Minibinder variants against XisI

The target is the XisI protein from Cyanobacteriota.

Target sequence: MDTRLRYQEIIKTILREHANFRNTIPDGYQSQILFDDERGGYLVLDIGWNENKYLHATPIHINLIGDKIWIQYDDTEEGVATDLLAAGVPKEDIVLGFRHPQVRQYTEFGTGLSGKDEGIVAESAVVRSA

Starting binder sequence: SNIKQFTEKEMEENLMAAFDMYSQEKGEPFAPEDVLREKAQKIVERAKKDPEFKEALHEFGNKLLKVQMKSDSKEKFLKEYDEFMKLAN

The predicted pose of the binder on its target:
């Protein structure tokens, strides 16, 4: 099986399960999944009102870049990386994107630092909104 | 209780991660690697001679592994870091 296709299915399964669980919580919020296989973008999005409190947040944001799973945001209790490891993703293929590259050197996860891979990520991520 | 026990090398790497995470969360420049590594090595050397401190270092490492995986962990990380560094100083 193609590694990218396998990782896409793992990511989608995990995010559907998170959204389904979050939707059982009686807090007035709704969790949506947004998947873009072409760009390798995968999101859980929480929206809604709890009394006077409005929520618009992205508890989970994953990018699949090459054969690496980049966790860009993770507000889950146990950490999405835990789910990926349990699904059989090698820790070297999981990148904590919200950690500075220098911090990643000292984690057990992938650094994203193989020169060529860094260049690919930088090119894909350089889009300024302002 | 049932916490992961780290090797000396793993304890050193956990401390390096924590030092750089601290700078990241504070928005401050990273300190030189050789300075931080010397500090980490001194902490590990103390842990080898002080069983109570060694257990505290293992506990800190376990907390670090959990918080480093979550992007929304700044407040919890800084609290755990400050509490441990009071013991380490």
């Amino acid at each position: 099986m193609d590694t990218r296709l396998r990782y896409q299915e793992i990511i989608k399964t995990i995010l559907r399960e998170h959204a389904n669980f979050r939707n059982t919580i009686p807090d007035g919020y709704q969790s949506q999944i947004l998947f873009d296989d072409e760009r390798g973008g995968y999101l859980v999005l929480d929206i809604g009102w709890n009394e006077n409190k409005y929520l618009h947040a992205t508890p989970i944001h994953i990018n699949l870049i090459g054969d690496k799973i980049w966790i860009q945001y993770d507000d889950t209790e146990e950490g999405v990386a835990t789910d990926l490891l349990a699904a059989g993703v090698p820790k070297e293929d999981i990148v904590l994107g919200f950690r500075h590259p220098q911090v990643r050197q000292y984690t057990e996860f992938g650094t994203g630092l193989s020169g060529k891979d860094e260049g690919i990520v930088a090119e894909s991520a350089v889009v300024r909104s302002a | 209780s049932n916490i992961k026990q780290f090797t000396e090398k793993e304890m050193e790497e956990n401390l390096m991660a924590a030092f750089d995470m601290y700078s990241q969360e504070k928005g401050e420049p990273f300190a030189p690697e050789d300075v931080l590594r010397e500090k980490a090595q001194k902490i590990v050397e103390r842990a080898k001679k002080d069983p109570e401190f060694k257990e505290a270092l293992h506990e800190f490492g376990n907390k670090l592994l959990k918080v480093q995986m979550k992007s929304d962990s700044k407040e919890k990380f800084l609290k755990e870091y400050d509490e441990f560094m009071k013991l380490a100083n």

All structures and outcomes here are computed predictions that have not been tested experimentally.

1. The first step combines F30R and R37I, and the variant underperforms the starting design in silico. Beforehand, binder loop residue Phe30 rests against the target's His100 and Gln102, while Arg37 in helix 2 only grazes target Tyr106. The variant cannot be placed reliably on the target, so there are no new contacts to interpret. The starting design remains the parent sequence, on which further edits are made.

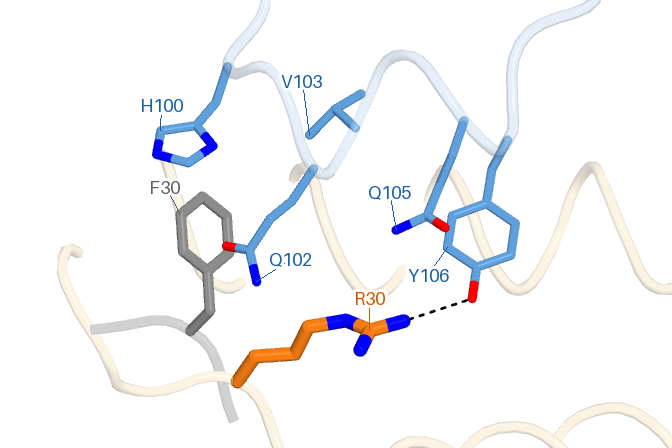
F30R near target His100, Gln102 and Tyr106, with the old side chain in gray, the new one in orange and target residues in blue. In every panel, a dashed line is a polar contact in that particular model; the text counts only contacts that most of the models share.

2. Q68E with S71P also underperforms in silico. In the parent sequence, Gln68 of helix 3 touches target Thr107, and loop residue Ser71 hydrogen-bonds to the backbone of target Asp74 through both its side chain and its backbone. Proline has neither a hydroxyl nor a backbone NH, which may matter, but the variant's pose is uncertain and either edit could be responsible.

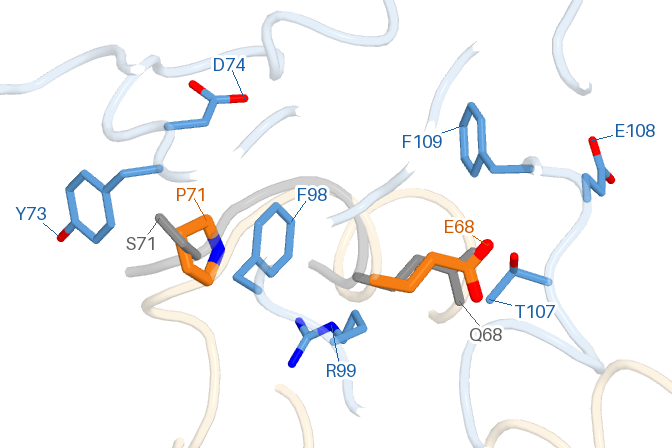
S71P and Q68E with target Tyr73, Asp74, Phe98, Arg99 and Thr107.

3. Making A17G and F30N together gives a design that underperforms in silico. Binder Ala17, in helix 1, originally lies against target Tyr106. Glycine removes its methyl group and tends to loosen helices, while asparagine replaces the ring beside target His100. Both are plausible costs, though no dependable pose emerges to support either.

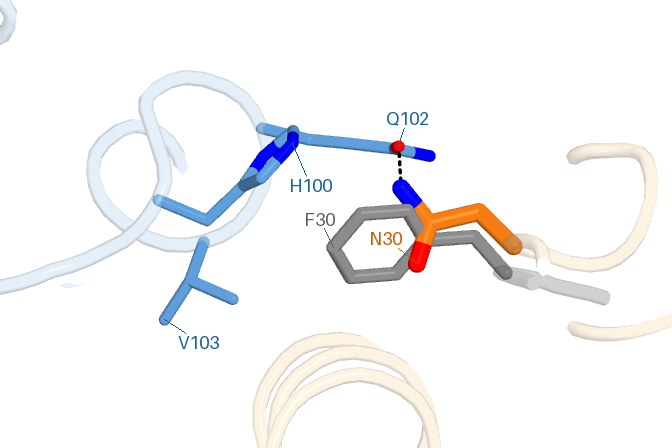
F30N beside target His100, Gln102 and Val103.

4. With M16A and F30L, the binder again underperforms in silico. Met16 is another helix 1 residue that meets target Tyr106. Both replacements are nonpolar but smaller, so lost packing is a reasonable guess, although the modelled placement is too uncertain to show it.

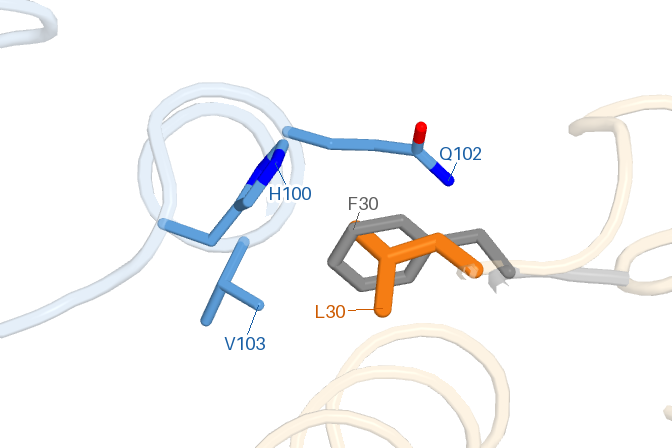
F30L beside target His100, Gln102 and Val103.

5. F30Q plus S71L underperforms by a wide margin in silico. The edits alter separate binder loops, the one meeting target His100 and Gln102 and the one meeting target Tyr73, Asp74 and Phe98. Disturbing both may explain the large drop, but this variant has no trustworthy pose either.

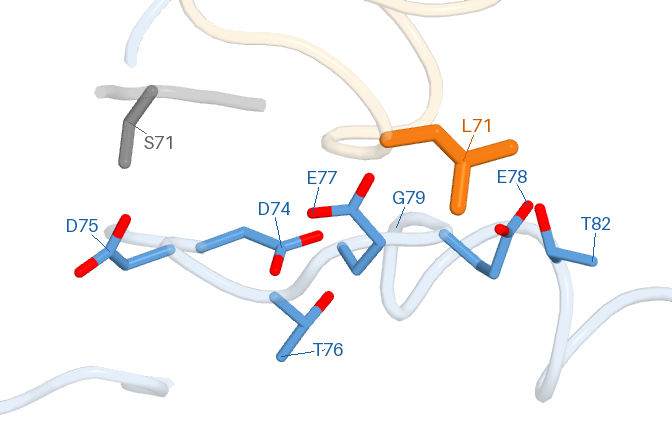
S71L, with the variant laid onto the earlier design's pose, near target Asp74, Asp75, Thr76 and Glu77.

6. E13R and D72N together outperform the parent sequence in silico. In binder helix 1, Glu13 only skims target Tyr106, whereas Arg13 lies against both Tyr106 and Glu108. In the binder loop, Asp72 sits close to the like charge of target Asp75, and neutral Asn72 hydrogen-bonds to it instead. Both edits appear to suit these acidic target residues, though their shares cannot be separated. Both are carried forward.

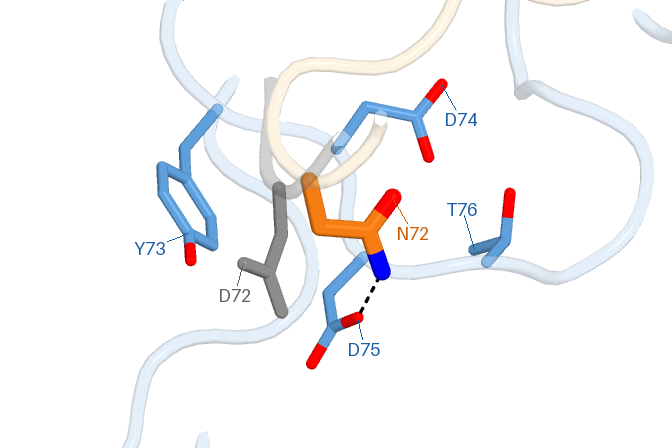
D72N with target Tyr73, Asp74, Asp75 and Thr76.

7. The next step, R13H with F30N, underperforms heavily in silico. Binder His13 still touches target Tyr106 but no longer reaches Glu108. Binder Asn30 hydrogen-bonds to target His100 in place of the ring's packing against His100 and Gln102, and binder Glu33 loses its hydrogen bond to target Tyr106. The new polar contact apparently does not offset these losses.

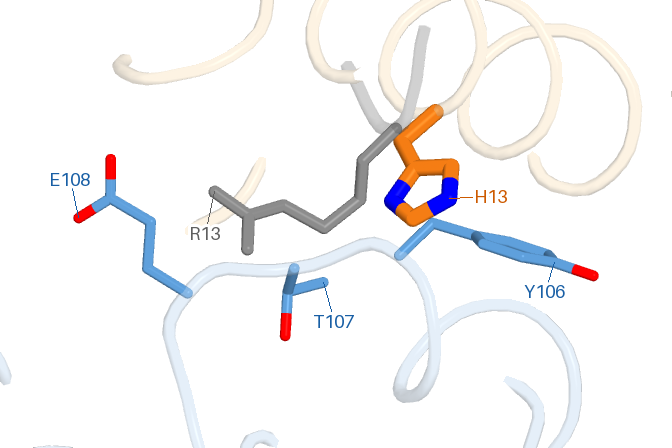
R13H next to target Tyr106, Thr107 and Glu108.

8. A variant carrying Q24L and Q68S underperforms in silico. Gln24, in binder helix 1, hydrogen-bonds to the target backbone at Phe98 and His100. Leucine stays against His100, but its side chain cannot make those bonds. Binder Ser68 keeps the backbone bond to target Arg99 while losing touch with Thr107, and the salt bridge from binder Glu25 to Arg99 also disappears. Any of these losses could contribute.

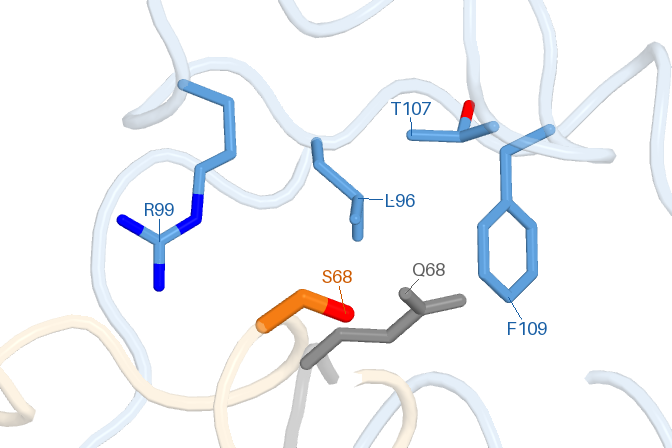
Q68S among target Leu96, Arg99, Thr107 and Phe109.

9. F30Q on its own strongly underperforms the parent sequence in silico. Glutamine still contacts target His100 and Gln102, and the backbone of binder Ala31 gains a hydrogen bond to Gln102, while binder Glu33 loses its bond to target Tyr106. These shifts hardly explain so large a drop. A flat, rigid ring probably fits this patch better than a flexible amide.

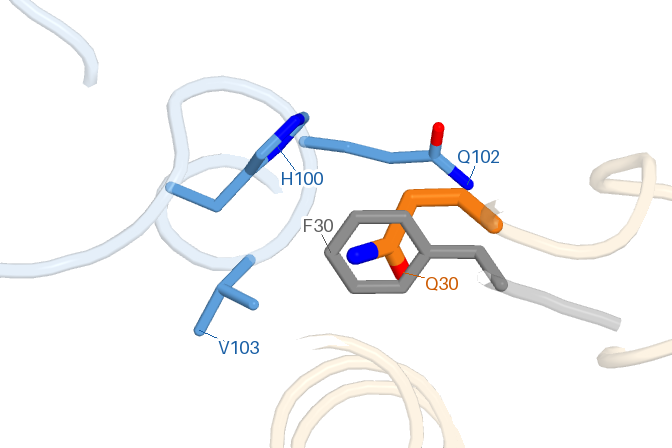
F30Q facing target His100, Gln102 and Val103.

10. Pairing E25I with R37K yields a binder that underperforms in silico. Isoleucine removes the salt bridge from helix 1 to target Arg99, and neither new side chain keeps a steady hold on the target. Binder Arg13 also loses contact with target Glu108, and binder Glu33 its hydrogen bond to target Tyr106. The missing salt bridge is a likely contributor, but it is not tested alone.

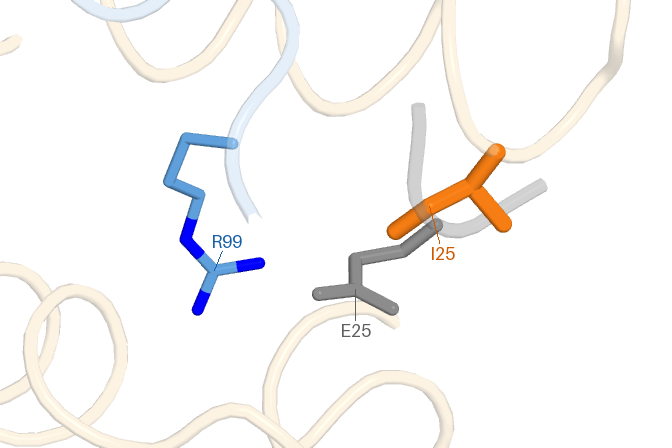
E25I and target Arg99.

11. The single edit S71V underperforms in silico. Valine nestles against target Tyr73, Asp74 and Phe98 and preserves the backbone-to-backbone bond with Asp74. It lacks serine's hydroxyl, however, and the side-chain hydrogen bond to the Asp74 backbone goes with it. That bond seems to be worth more than extra nonpolar contact.

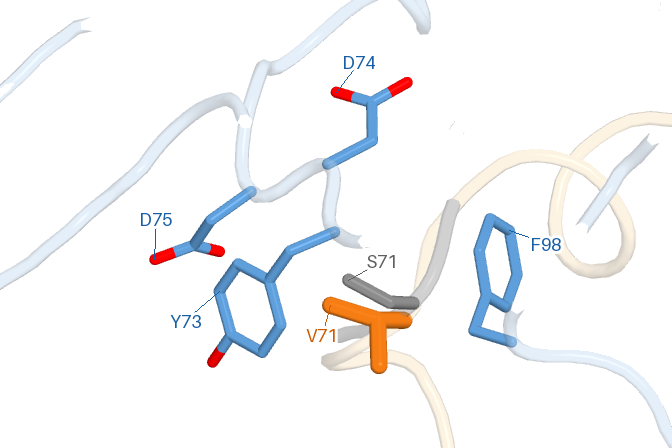
S71V with target Tyr73, Asp74, Asp75 and Phe98.

12. With D20A, the design outperforms the parent sequence by a large margin in silico. Asp20, in binder helix 1, hydrogen-bonds to target Gln102 and touches Val103, whereas alanine sits against both Val103 and Tyr106. Binder Gln24 now reaches target Val103, and binder Leu36 reaches target Tyr106. The salt bridge from binder Lys4 to target Glu108 is lost, as is binder Glu33's hydrogen bond to Tyr106. A small, helix-friendly side chain probably lets the nonpolar surfaces meet without burying a charge. D20A joins the parent sequence.

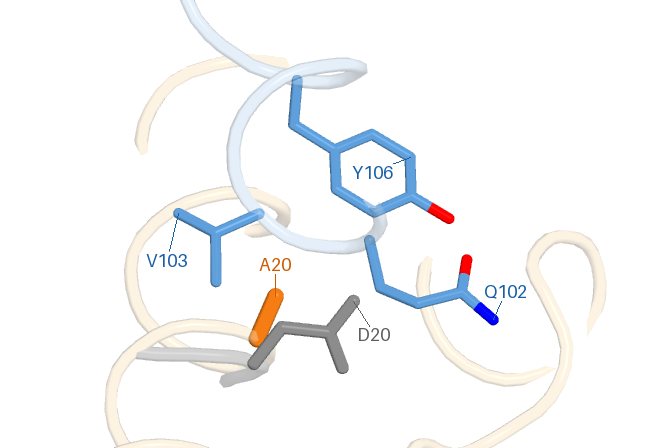
D20A facing target Gln102, Val103 and Tyr106.

13. S71L, this time alone, underperforms in silico. Leucine touches target Tyr73, Asp74 and Phe98, but the side-chain and backbone hydrogen bonds to Asp74 both vanish. Its bulk may push the binder loop away from the target strand. Binder Lys4 regains its salt bridge to target Glu108, apparently without making up the difference.

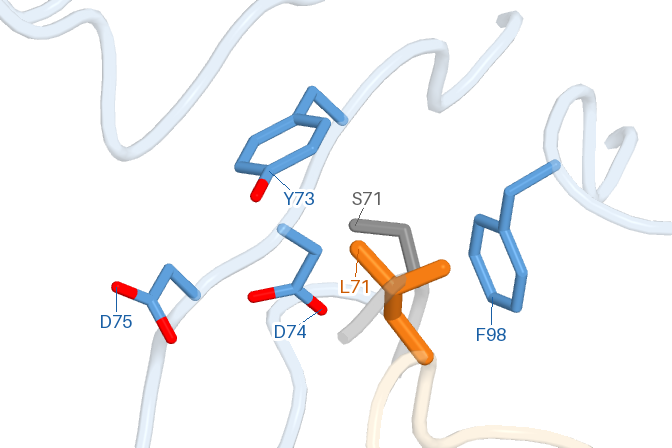
S71L with target Tyr73, Asp74, Asp75 and Phe98.

14. S71T performs about level with the parent sequence in silico. Threonine retains serine's hydrogen bonds to target Asp74 and its contacts with Tyr73 and Phe98. Elsewhere, binder Asn72 gains a hydrogen bond to target Tyr73, and binder Lys4 approaches the like charge of target Lys91. Since threonine resembles valine in shape, the comparison points to the hydroxyl as the useful feature. The parent sequence keeps Ser71.

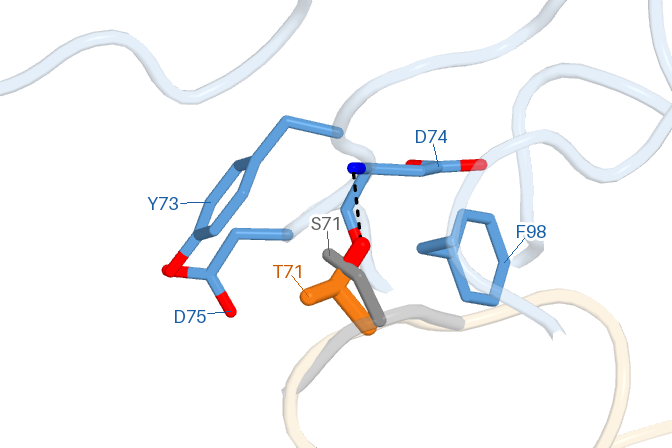
S71T with target Tyr73, Asp74, Asp75 and Phe98.

15. Combined, R13K and Q68G underperform sharply in silico. Binder Lys13 keeps the positive charge and touches target Tyr106, yet loses Glu108. Binder Gly68 keeps the backbone bond to target Arg99 but has no side chain to set against Thr107, and it may destabilize helix 3. The drop could come from either position or both.

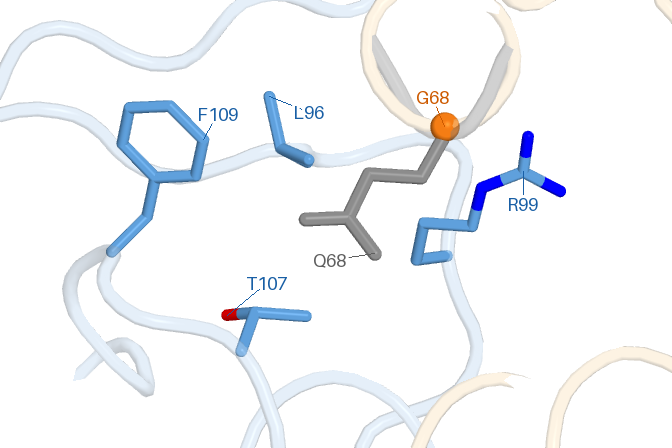
Q68G among target Leu96, Arg99, Thr107 and Phe109.

16. Editing helix 2 with E33I and L36F produces a variant that underperforms in silico. Both binder positions touch target Tyr106 before and after, so their own contacts do not explain the result. Binder Met21 does lose contact with target Val103, hinting that the new side chains shift how helix 1 sits.

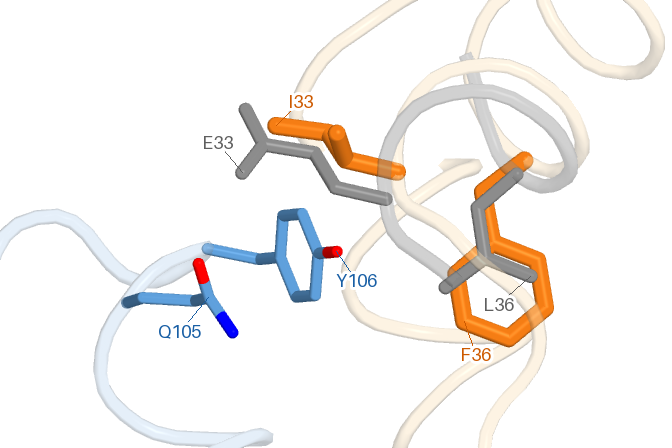
E33I and L36F beside target Gln105 and Tyr106.

17. F30D underperforms the parent sequence in silico. Binder Phe30 by now covers target His100, Gln102 and Val103, while aspartate reaches only Gln102. Binder Gln24 also loses its hydrogen bonds to the target backbone, and binder Glu25 its salt bridge to target Arg99, although binder Lys4 pairs with target Glu108 again. The ring may therefore help position the neighboring helix as well.

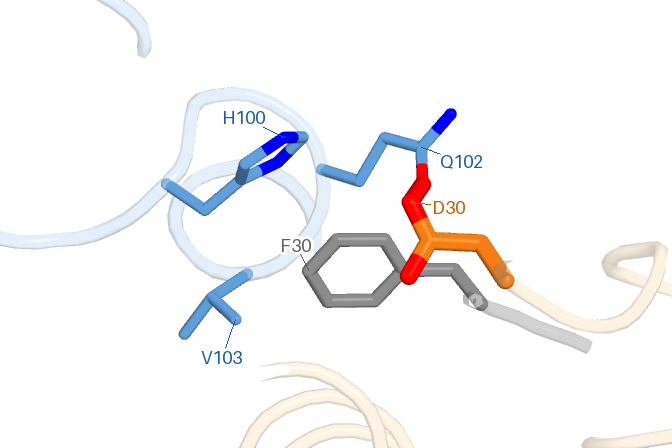
F30D facing target His100, Gln102 and Val103.

18. Q24E together with V67L outperforms the parent sequence in silico. Binder Glu24 gives up the hydrogen bond to the backbone of target Phe98, keeps the one to His100 and adds a salt bridge to Arg99. In helix 3, Leu67 makes the same backbone bond to target Arg99 as valine. The new charge pair is the most visible explanation, but leucine's greater helix preference could also help. Both edits are kept.

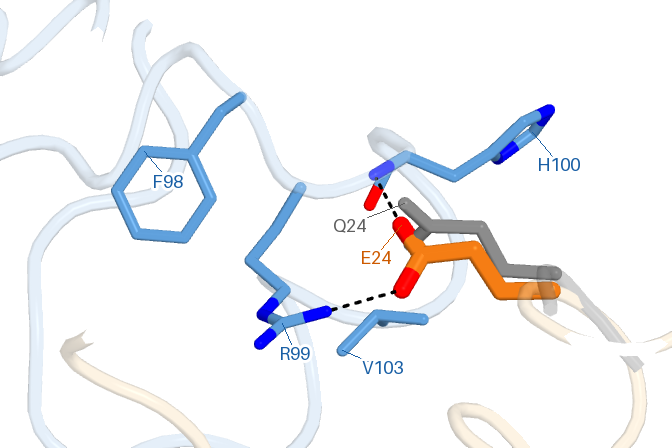
Q24E with target Phe98, Arg99, His100 and Val103.

The best design overall carries E13R, D20A, Q24E, V67L and D72N. It far outperforms the starting design in silico, and its interface is predicted with confidence.

Final binder sequence: SNIKQFTEKEMERNLMAAFAMYSEEKGEPFAPEDVLREKAQKIVERAKKDPEFKEALHEFGNKLLKLQMKSNSKEKFLKEYDEFMKLAN

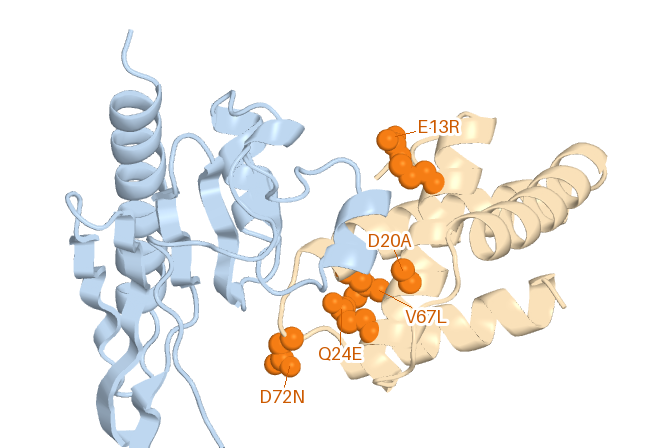
The whole final complex, with the target in pale blue, the binder in pale orange and side chains that differ from the start as orange spheres.

The predictions favor close, largely nonpolar packing over target Val103 and Tyr106. A small alanine suits binder position 20 much better than aspartate, with Met16, Ala17, Met21, Glu33 and Leu36 completing that surface. Next to it, they favor phenylalanine at binder position 30, covering target His100, Gln102 and Val103. Glutamine and aspartate each underperform there as single edits.

Around target Arg99, the favored binder supplies acidic side chains at positions 24 and 25, backbone hydrogen bonds from 67, 68 and 70, and a hydrogen bond from Ser73. The target's acids are met by positive or neutral partners: binder Arg13 for Glu108, Lys66 for Glu78 and Asn72 for Asp75. The preferences at 13, 24, 25 and 72 are inferred from paired edits, and positions 66, 70 and 73 are never varied.

At binder position 71, the predictions favor serine or threonine, whose hydroxyl can bond to the backbone of target Asp74. They argue against valine or leucine there, aspartate at 20 and polar replacements at 30. More tentatively, they also disfavor shortening binder Gln68 so that it no longer reaches target Thr107.